Substitutions in a nanobody modelled against a UPF0033 domain protein

The starting design is a nanobody that lies across a mostly helical face of its target, a UPF0033 domain-containing protein from Candidatus Marsarchaeota. All structures and changes in binding described here come from computational prediction, with no laboratory measurement.

Target sequence: MDFGYQLKLERILDVTGKFCPEPVLRVMQAMESLKKGDLLVVLADDPAAERDLVEWAKRKNYKVVSLEKTGRTIKVVIEKAQ

Starting nanobody sequence: QVQLVESGGGLVQAGGSLRLSCAASGFTFPILFMRWYRQAPGKEREWVAAIEVDDGYPYYADSVKGRFTISRDNAKNTVYLQMNSLKPEDTAVYYCNVVVKVSSDDLYDYWGQGTQVTVSA

Computed backbone of the complex, before any changes:
Amino acid sequence: MDFGYQLKLERILDVTGKFCPEPVLRVMQAMESLKKGDLLVVLADDPAAERDLVEWAKRKNYKVVSLEKTGRTIKVVIEKAQ
Amino acid sequence: QVQLVESGGGLVQAGGSLRLSCAASGFTFPILFMRWYRQAPGKEREWVAAIEVDDGYPYYADSVKGRFTISRDNAKNTVYLQMNSLKPEDTAVYYCNVVVKVSSDDLYDYWGQGTQVTVSA
Repeated sequence: MDFGYQLKLERILDVTGKFCPEPVLRVMQAMESLKKGDLLVVLADDPAAERDLVEWAKRKNYKVVSLEKTGRTIKVVIEKAQ
Repeated sequence: QVQLVESGGGLVQAGGSLRLSCAASGFTFPILFMRWYRQAPGKEREWVAAIEVDDGYPYYADSVKGRFTISRDNAKNTVYLQMNSLKPEDTAVYYCNVVVKVSSDDLYDYWGQGTQVTVSA
């Protein structure tokens, strides 16, 4: 039993080279293997992926922890909040 | 046994409308997405629209936004594509596609037989 520590899984998912709606589909699949509080780090380069993933996360009541852009690659960190 | 039964294709004049249907049956794995693709002669198959099964949220290719609407009947596991303001460049065989989750790491998809849509000038 953890004494107040919660071990959070961080999973990296690379969907660069994929375009709508594939990034959302892959994120949806990956979230099924995660537990509440875990983090999914998504790497994408489809211009639509930023909006699609942020909107998807909001619709699922997940939390977008961070969003970073380096060149054409975006990194979206999503917490499975429920 | 998995079946995808497509209907609603046909010949229509430019500016007209058609409604495609795809009824899915026999699936034992959870369906995540139902999608439409199309293929014109001599061209690669291209994605047209998709709908998330759990909440009905739609996605569209830029070429059809504002003209096509994807929708789903949850009770019948049927997806529809309402195609309005049709153009000759929409002429293609339209394919229904269903994506299922086989495991947490595996997706599998199924294809329908296709239905012809022909848009005359």

Residues are numbered sequentially along each chain, not by an antibody scheme. The binder's Leu32 and Phe33 (CDR1), Ala50 and Tyr59 (CDR2), Val99 and Leu107 (CDR3) and framework Trp47 cover a nonpolar patch of the target, formed by Cys20 and Pro21 in a loop and Val24, Leu25 and Met28 in a helix. Charged pairs surround it. Glu52, Asp54 and Asp55 of CDR2 face the target's Arg59 and Lys60, while the binder's Arg35, Lys101 and Asp105 pair with the target's Glu22, Glu32 and Arg11, respectively. Each variant is compared with its parent, the best design up to that point.

The first variant, F33M/D105E, is predicted to improve binding. In CDR1, Met33 keeps the phenylalanine's contacts with the target's Pro21 and Leu25, although both it and neighbouring Leu32 lose touch with Met28. In CDR3, Glu105 reproduces the aspartate's salt bridge to Arg11 and backbone hydrogen bond to Gln29. A flexible methionine may fit the patch more comfortably than a rigid ring, but the contacts do not explain the gain. Both substitutions are carried forward.

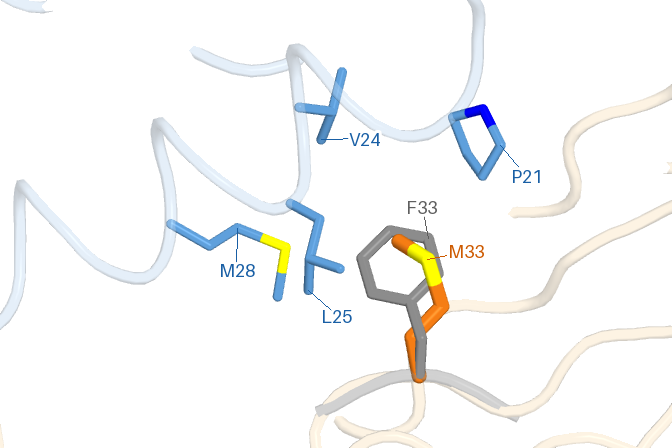
F33M beside target Pro21, Val24, Leu25 and Met28, with the old side chain in gray, the new one in orange and target residues in blue. Here and below, any dashes link polar atoms that lie close in one sampled model; a bond that most other predictions lack is treated as absent in the text.

A50I/D54L ranks far lower than this new parent. No reliable binding mode emerges, so only the old contacts can guide interpretation. The binder's Ala50 rests against the target's Pro21, where a branched isoleucine may not fit, and leucine cannot maintain the salt bridge from Asp54 to the target's Lys60. Either change could be responsible.

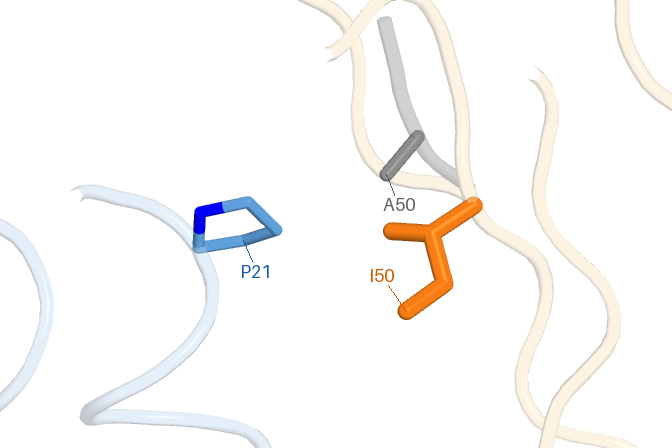
A50I with target Pro21.

With E52R/D55A, the modelled interface deteriorates severely, and the nanobody cannot be placed with confidence. In the parent, both of these CDR2 carboxylates pair with the target's Arg59 and Lys60, and Glu52 also lies against Met28. Removing one negative charge and reversing the other probably turns attraction to this basic site into repulsion.

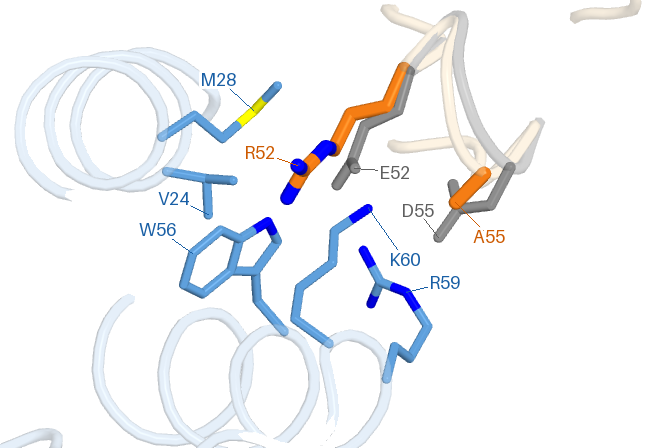
E52R/D55A laid onto the parent's pose, with target Met28, Trp56, Arg59 and Lys60.

M33V/E52T is predicted to be strongly deleterious, again leaving the arrangement of the complex uncertain. Both substitutions exchange a long side chain for a short, β-branched one. Valine may fall short of the target's Pro21 and Leu25, which Met33 covers, while threonine has neither the charge nor the reach that Glu52 offers to Arg59 and Lys60.

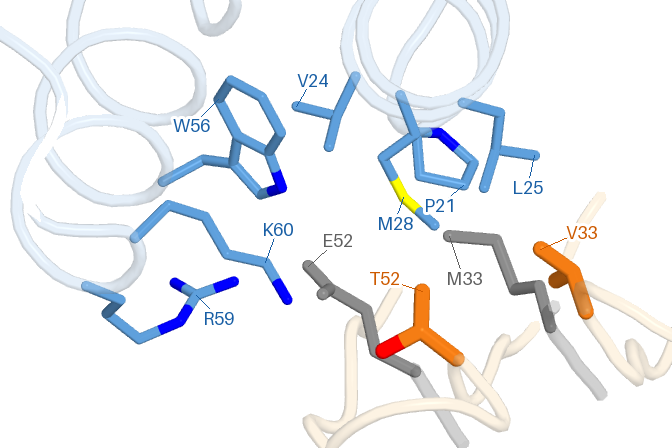
M33V/E52T with target Pro21, Leu25, Met28, Arg59 and Lys60.

In CDR3, V99L/S104G underperforms by a wide margin in silico and yields no dependable model of the complex. The binder's Val99 already touches the target's Leu25, so a longer side chain could crowd that contact. Ser104 only grazes the target's Gln29, but glycine might loosen the loop. The two effects cannot be separated here.

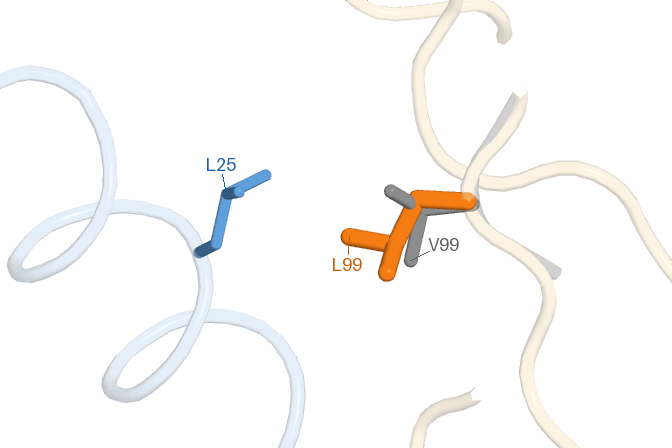
V99L with target Leu25.

D54Y/D55N is predicted to impair binding greatly, and its position on the target is unresolved. The parent's Asp54 pairs with the target's Lys60, and Asp55 with both Arg59 and Lys60. Asparagine preserves roughly the shape of aspartate, and tyrosine can form hydrogen bonds, but neither is charged, which suggests that polarity alone is insufficient opposite these basic residues.

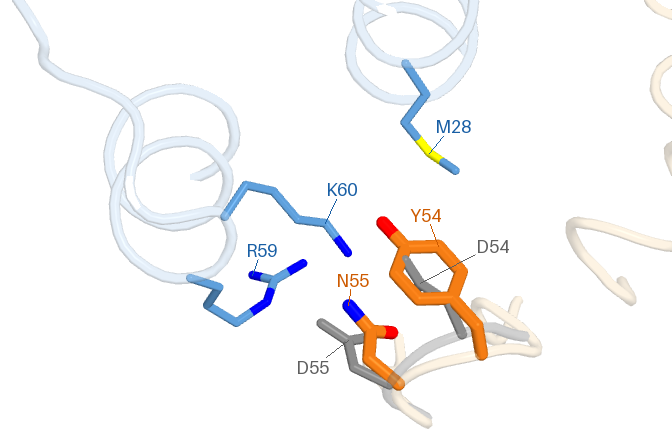
D54Y/D55N laid onto the parent's pose, with target Met28, Arg59 and Lys60.

Y57H/S104I ranks about level with the parent. His57 in CDR2 lies against the target's Arg59, as the tyrosine does, and adds a hydrogen bond to it. Ile104 in CDR3 makes a backbone hydrogen bond to Gln29 and touches Ser33, where the serine has little contact. These additional interactions bring no net predicted benefit, and the parent is kept.

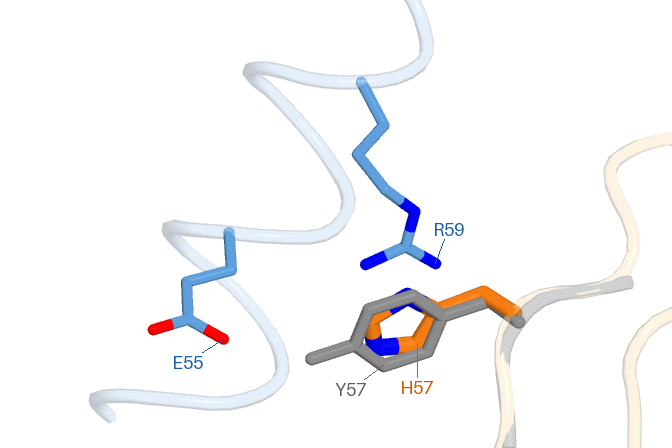
Y57H with target Glu55 and Arg59.

For V99A/Y108D, the modelled interface improves greatly. The smaller Ala99 still touches the target's Leu25, and the binder's Leu32 and Lys101 both gain contact with Gln29. Position 108, also in CDR3, has no consistent target contact as either tyrosine or aspartate. Trimming residue 99 may let the loops settle more closely around the helix, consistent with the poor result of the variant containing Leu99, although an indirect contribution from Asp108 cannot be excluded. This variant becomes the parent.

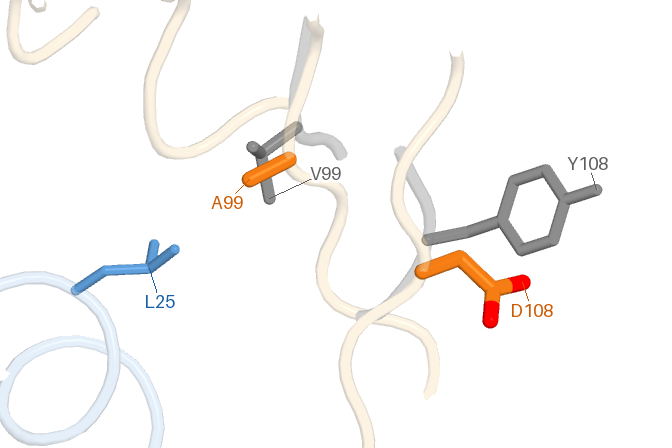
V99A/Y108D with target Leu25.

The single substitution K101L is predicted to be beneficial. Leucine gives up the lysine's salt bridge to the target's Glu32 but still lies against Gln29 and Glu32. Elsewhere, the binder's Leu32 shifts from Gln29 back to Met28, Met33 reaches Val24, and Ser104 meets Glu32, while Ser103 loses a backbone hydrogen bond to Gln29. The salt bridge is evidently dispensable in the model, perhaps because close packing against the aliphatic parts of these polar side chains is worth more. Leu101 is carried forward.

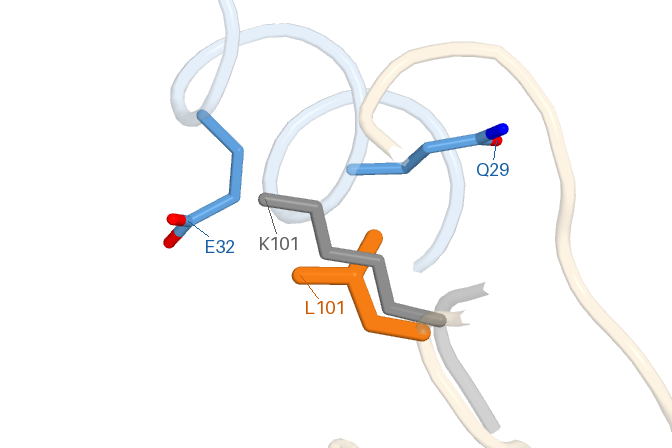
K101L with target Gln29 and Glu32.

E52M/S104T ranks lower than the Leu101 parent. Met52 keeps contact with the target's Met28 and adds Val24, but the salt bridges to Arg59 and Lys60 disappear. The binder's Asp55 also loses Lys60, and Met33 loses Val24. Since Thr104 makes the same contacts as serine, the lost charge at position 52 is the likelier cause, with added nonpolar contact apparently failing to compensate.

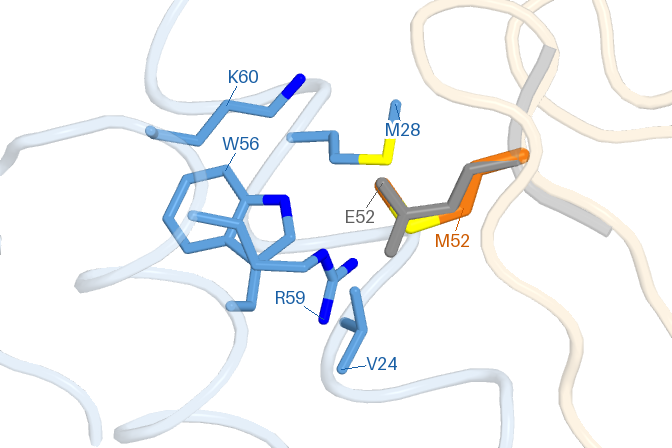
E52M with target Val24, Met28, Trp56, Arg59 and Lys60.

On its own, Y57I is predicted to impair binding severely. In the current parent, Tyr57 lies against the target's Arg59 and forms a hydrogen bond to Glu55. Isoleucine still touches Arg59 but cannot make that hydrogen bond, and the binder's Asp55 loses its salt bridge to the arginine. A flat, polar ring may help hold Arg59 in position, which would also fit the earlier tolerance of histidine.

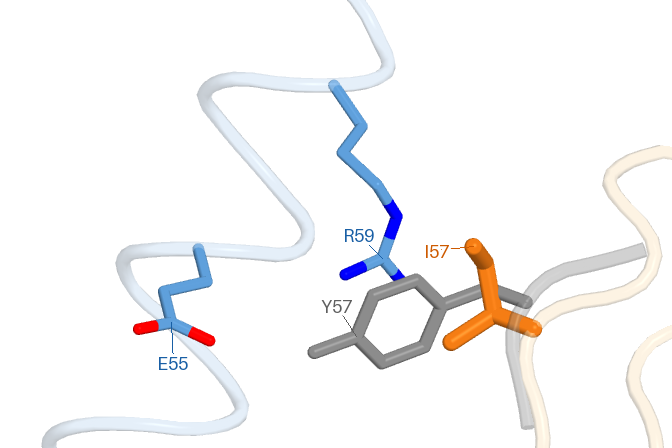
Y57I with target Glu55 and Arg59.

E52L/D55Y underperforms heavily in silico, and the nanobody shifts on the target. Leu52 moves onto Pro21, Val24 and Leu25, while Tyr55 lies against Met28 and Trp56 and forms a hydrogen bond to Arg59. The salt bridges from both positions to Arg59 and Lys60 are gone. New contacts appear, including a salt bridge from the binder's Asp62 to Arg51, but Leu32, Met33 and Trp47 each lose part of their hold on the nonpolar patch. The acidic residues may therefore help set the orientation of the whole binder.

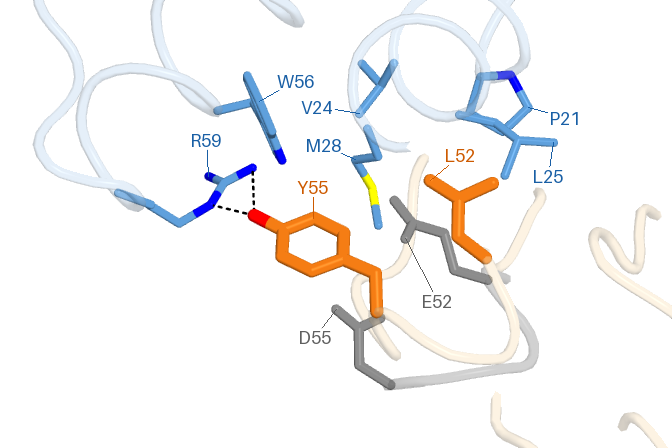
E52L/D55Y with the parent laid onto the new pose, showing target Pro21, Val24, Leu25, Met28, Trp56 and Arg59.

L101Y/L107V is predicted to be neutral. Tyr101 leaves the target's Glu32 and extends across Glu22, Leu25, Arg26 and Gln29, with a backbone hydrogen bond to Gln29. It thus takes over the surface covered by Leu107, whose valine replacement makes no lasting contact. The binder's Leu32 and Ala99 lose Leu25, and Arg35 loses its salt bridge to Glu22. Gains and losses appear to cancel, and the parent stands.

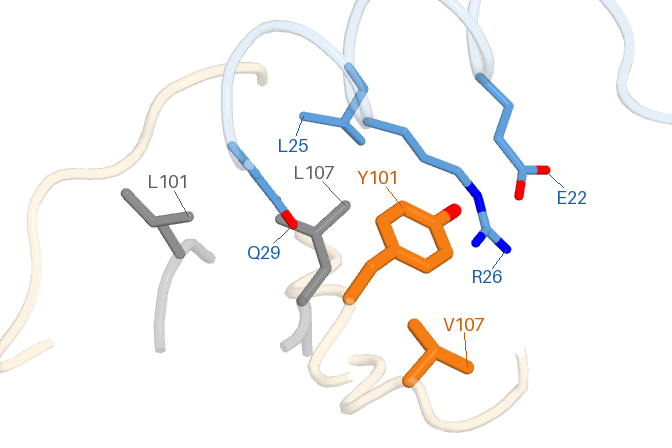
L101Y/L107V with the parent laid onto the new pose, showing target Glu22, Leu25, Arg26 and Gln29.

S104P leaves predicted binding essentially unchanged. Proline retains contact with the target's Ser33 but gives up the serine's contact with Glu32 and its backbone hydrogen bond to Gln29. Together with the neutral variant containing Ile104, this suggests that these CDR3 contacts contribute little. Serine is retained.

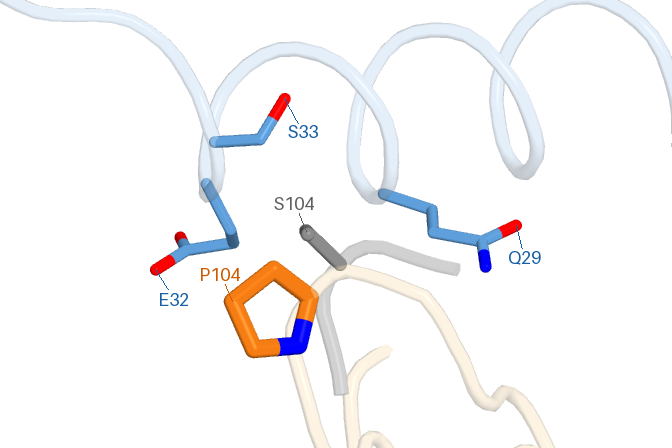
S104P with target Gln29, Glu32 and Ser33.

The pair A50F/A99L ranks far below the parent, with no trustworthy placement of the nanobody. The two alanines sit directly against the target's Pro21 and Leu25, respectively. Larger hydrophobic residues might seem suited to such partners, but if the surfaces already meet, extra volume would push them apart.

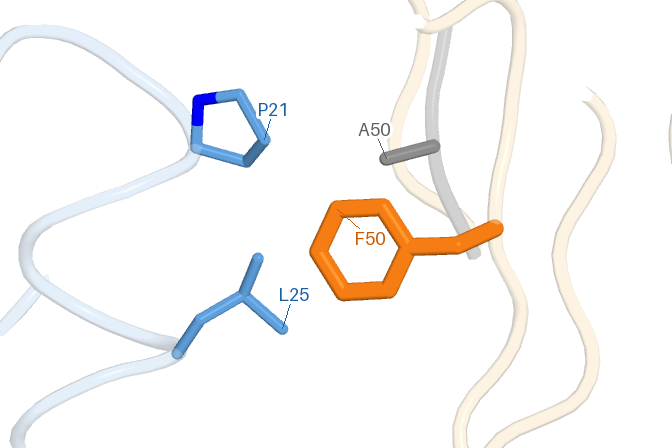
A50F with target Pro21 and Leu25.

A50L/D55S is also predicted to be highly deleterious, and the model settles on no convincing complex. Leucine adds bulk where Ala50 meets the target's Pro21, and serine removes the charge that Asp55 presents to Arg59 and Lys60. Every enlargement of position 50 so far accompanies a large predicted loss, although always alongside a second suspect substitution.

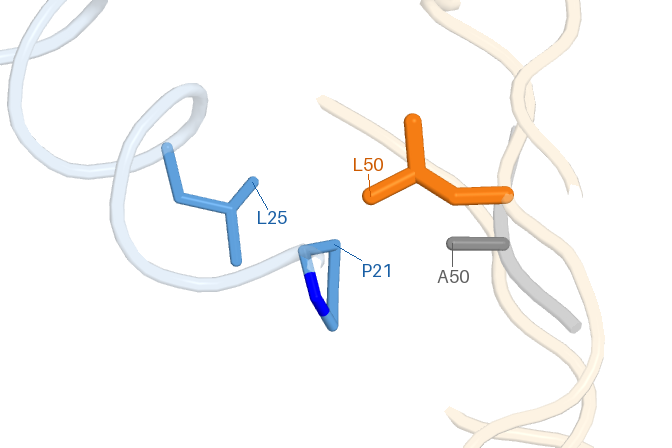
A50L with target Pro21 and Leu25.

With R35T/Y57A, the modelled interface deteriorates. Thr35 in CDR1 gives up the salt bridge to the target's Glu22 and only brushes Pro21. Ala57 still touches Arg59 but loses the hydrogen bond to Glu55, and the binder's Tyr59 loses contact with Cys20. Either substitution could contribute. The decline is milder than with Y57I alone, so loss of the ring may not fully explain that earlier result, and the branched shape of isoleucine may impose a cost of its own.

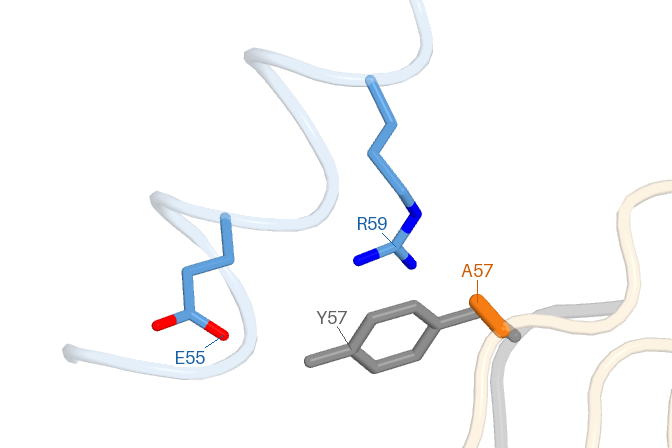
Y57A with target Glu55 and Arg59.

The best design overall is therefore F33M/V99A/K101L/D105E/Y108D. It ranks far higher than the starting nanobody, and its interface is predicted with confidence.

Final nanobody sequence: QVQLVESGGGLVQAGGSLRLSCAASGFTFPILMMRWYRQAPGKEREWVAAIEVDDGYPYYADSVKGRFTISRDNAKNTVYLQMNSLKPEDTAVYYCNVAVLVSSEDLDDYWGQGTQVTVSA

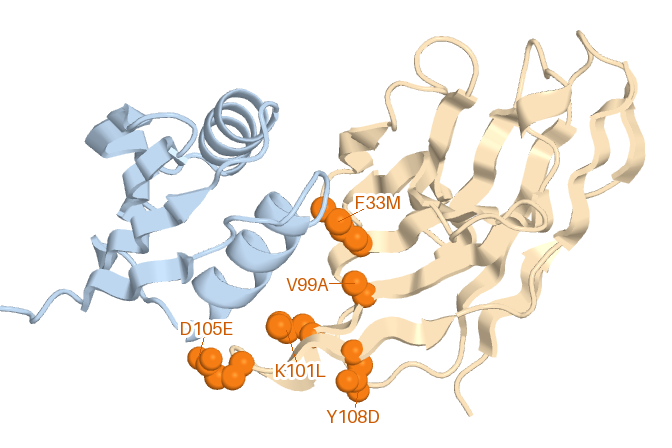
The final complex, with the target in pale blue, the binder in pale orange and side chains that differ from the start as orange spheres.

On this target, the predictions favor a binder that covers the patch from Cys20 to Met28 closely without overfilling it. Leu32, Met33, Trp47, Tyr59 and Leu107 supply the larger nonpolar surfaces, while alanine appears to suit positions 50 and 99, directly opposite the target's Pro21 and Leu25. Leucine is preferred to lysine at position 101, beside the target's Gln29 and Glu32, and position 104 tolerates varied side chains. At the target's Arg59 and Lys60, the models favor carboxylates at binder positions 52, 54 and 55, supported by a polar aromatic ring at 57. The binder's Arg35 complements Glu22, though the evidence that it is needed is weaker. The changes to avoid are added bulk at 50 or 99, an aliphatic residue at 57, and neutralization or reversal of the acidic CDR2 cluster. Apart from K101L, Y57I and S104P, the evidence comes from paired substitutions, so most of these preferences remain inferences from the overall pattern.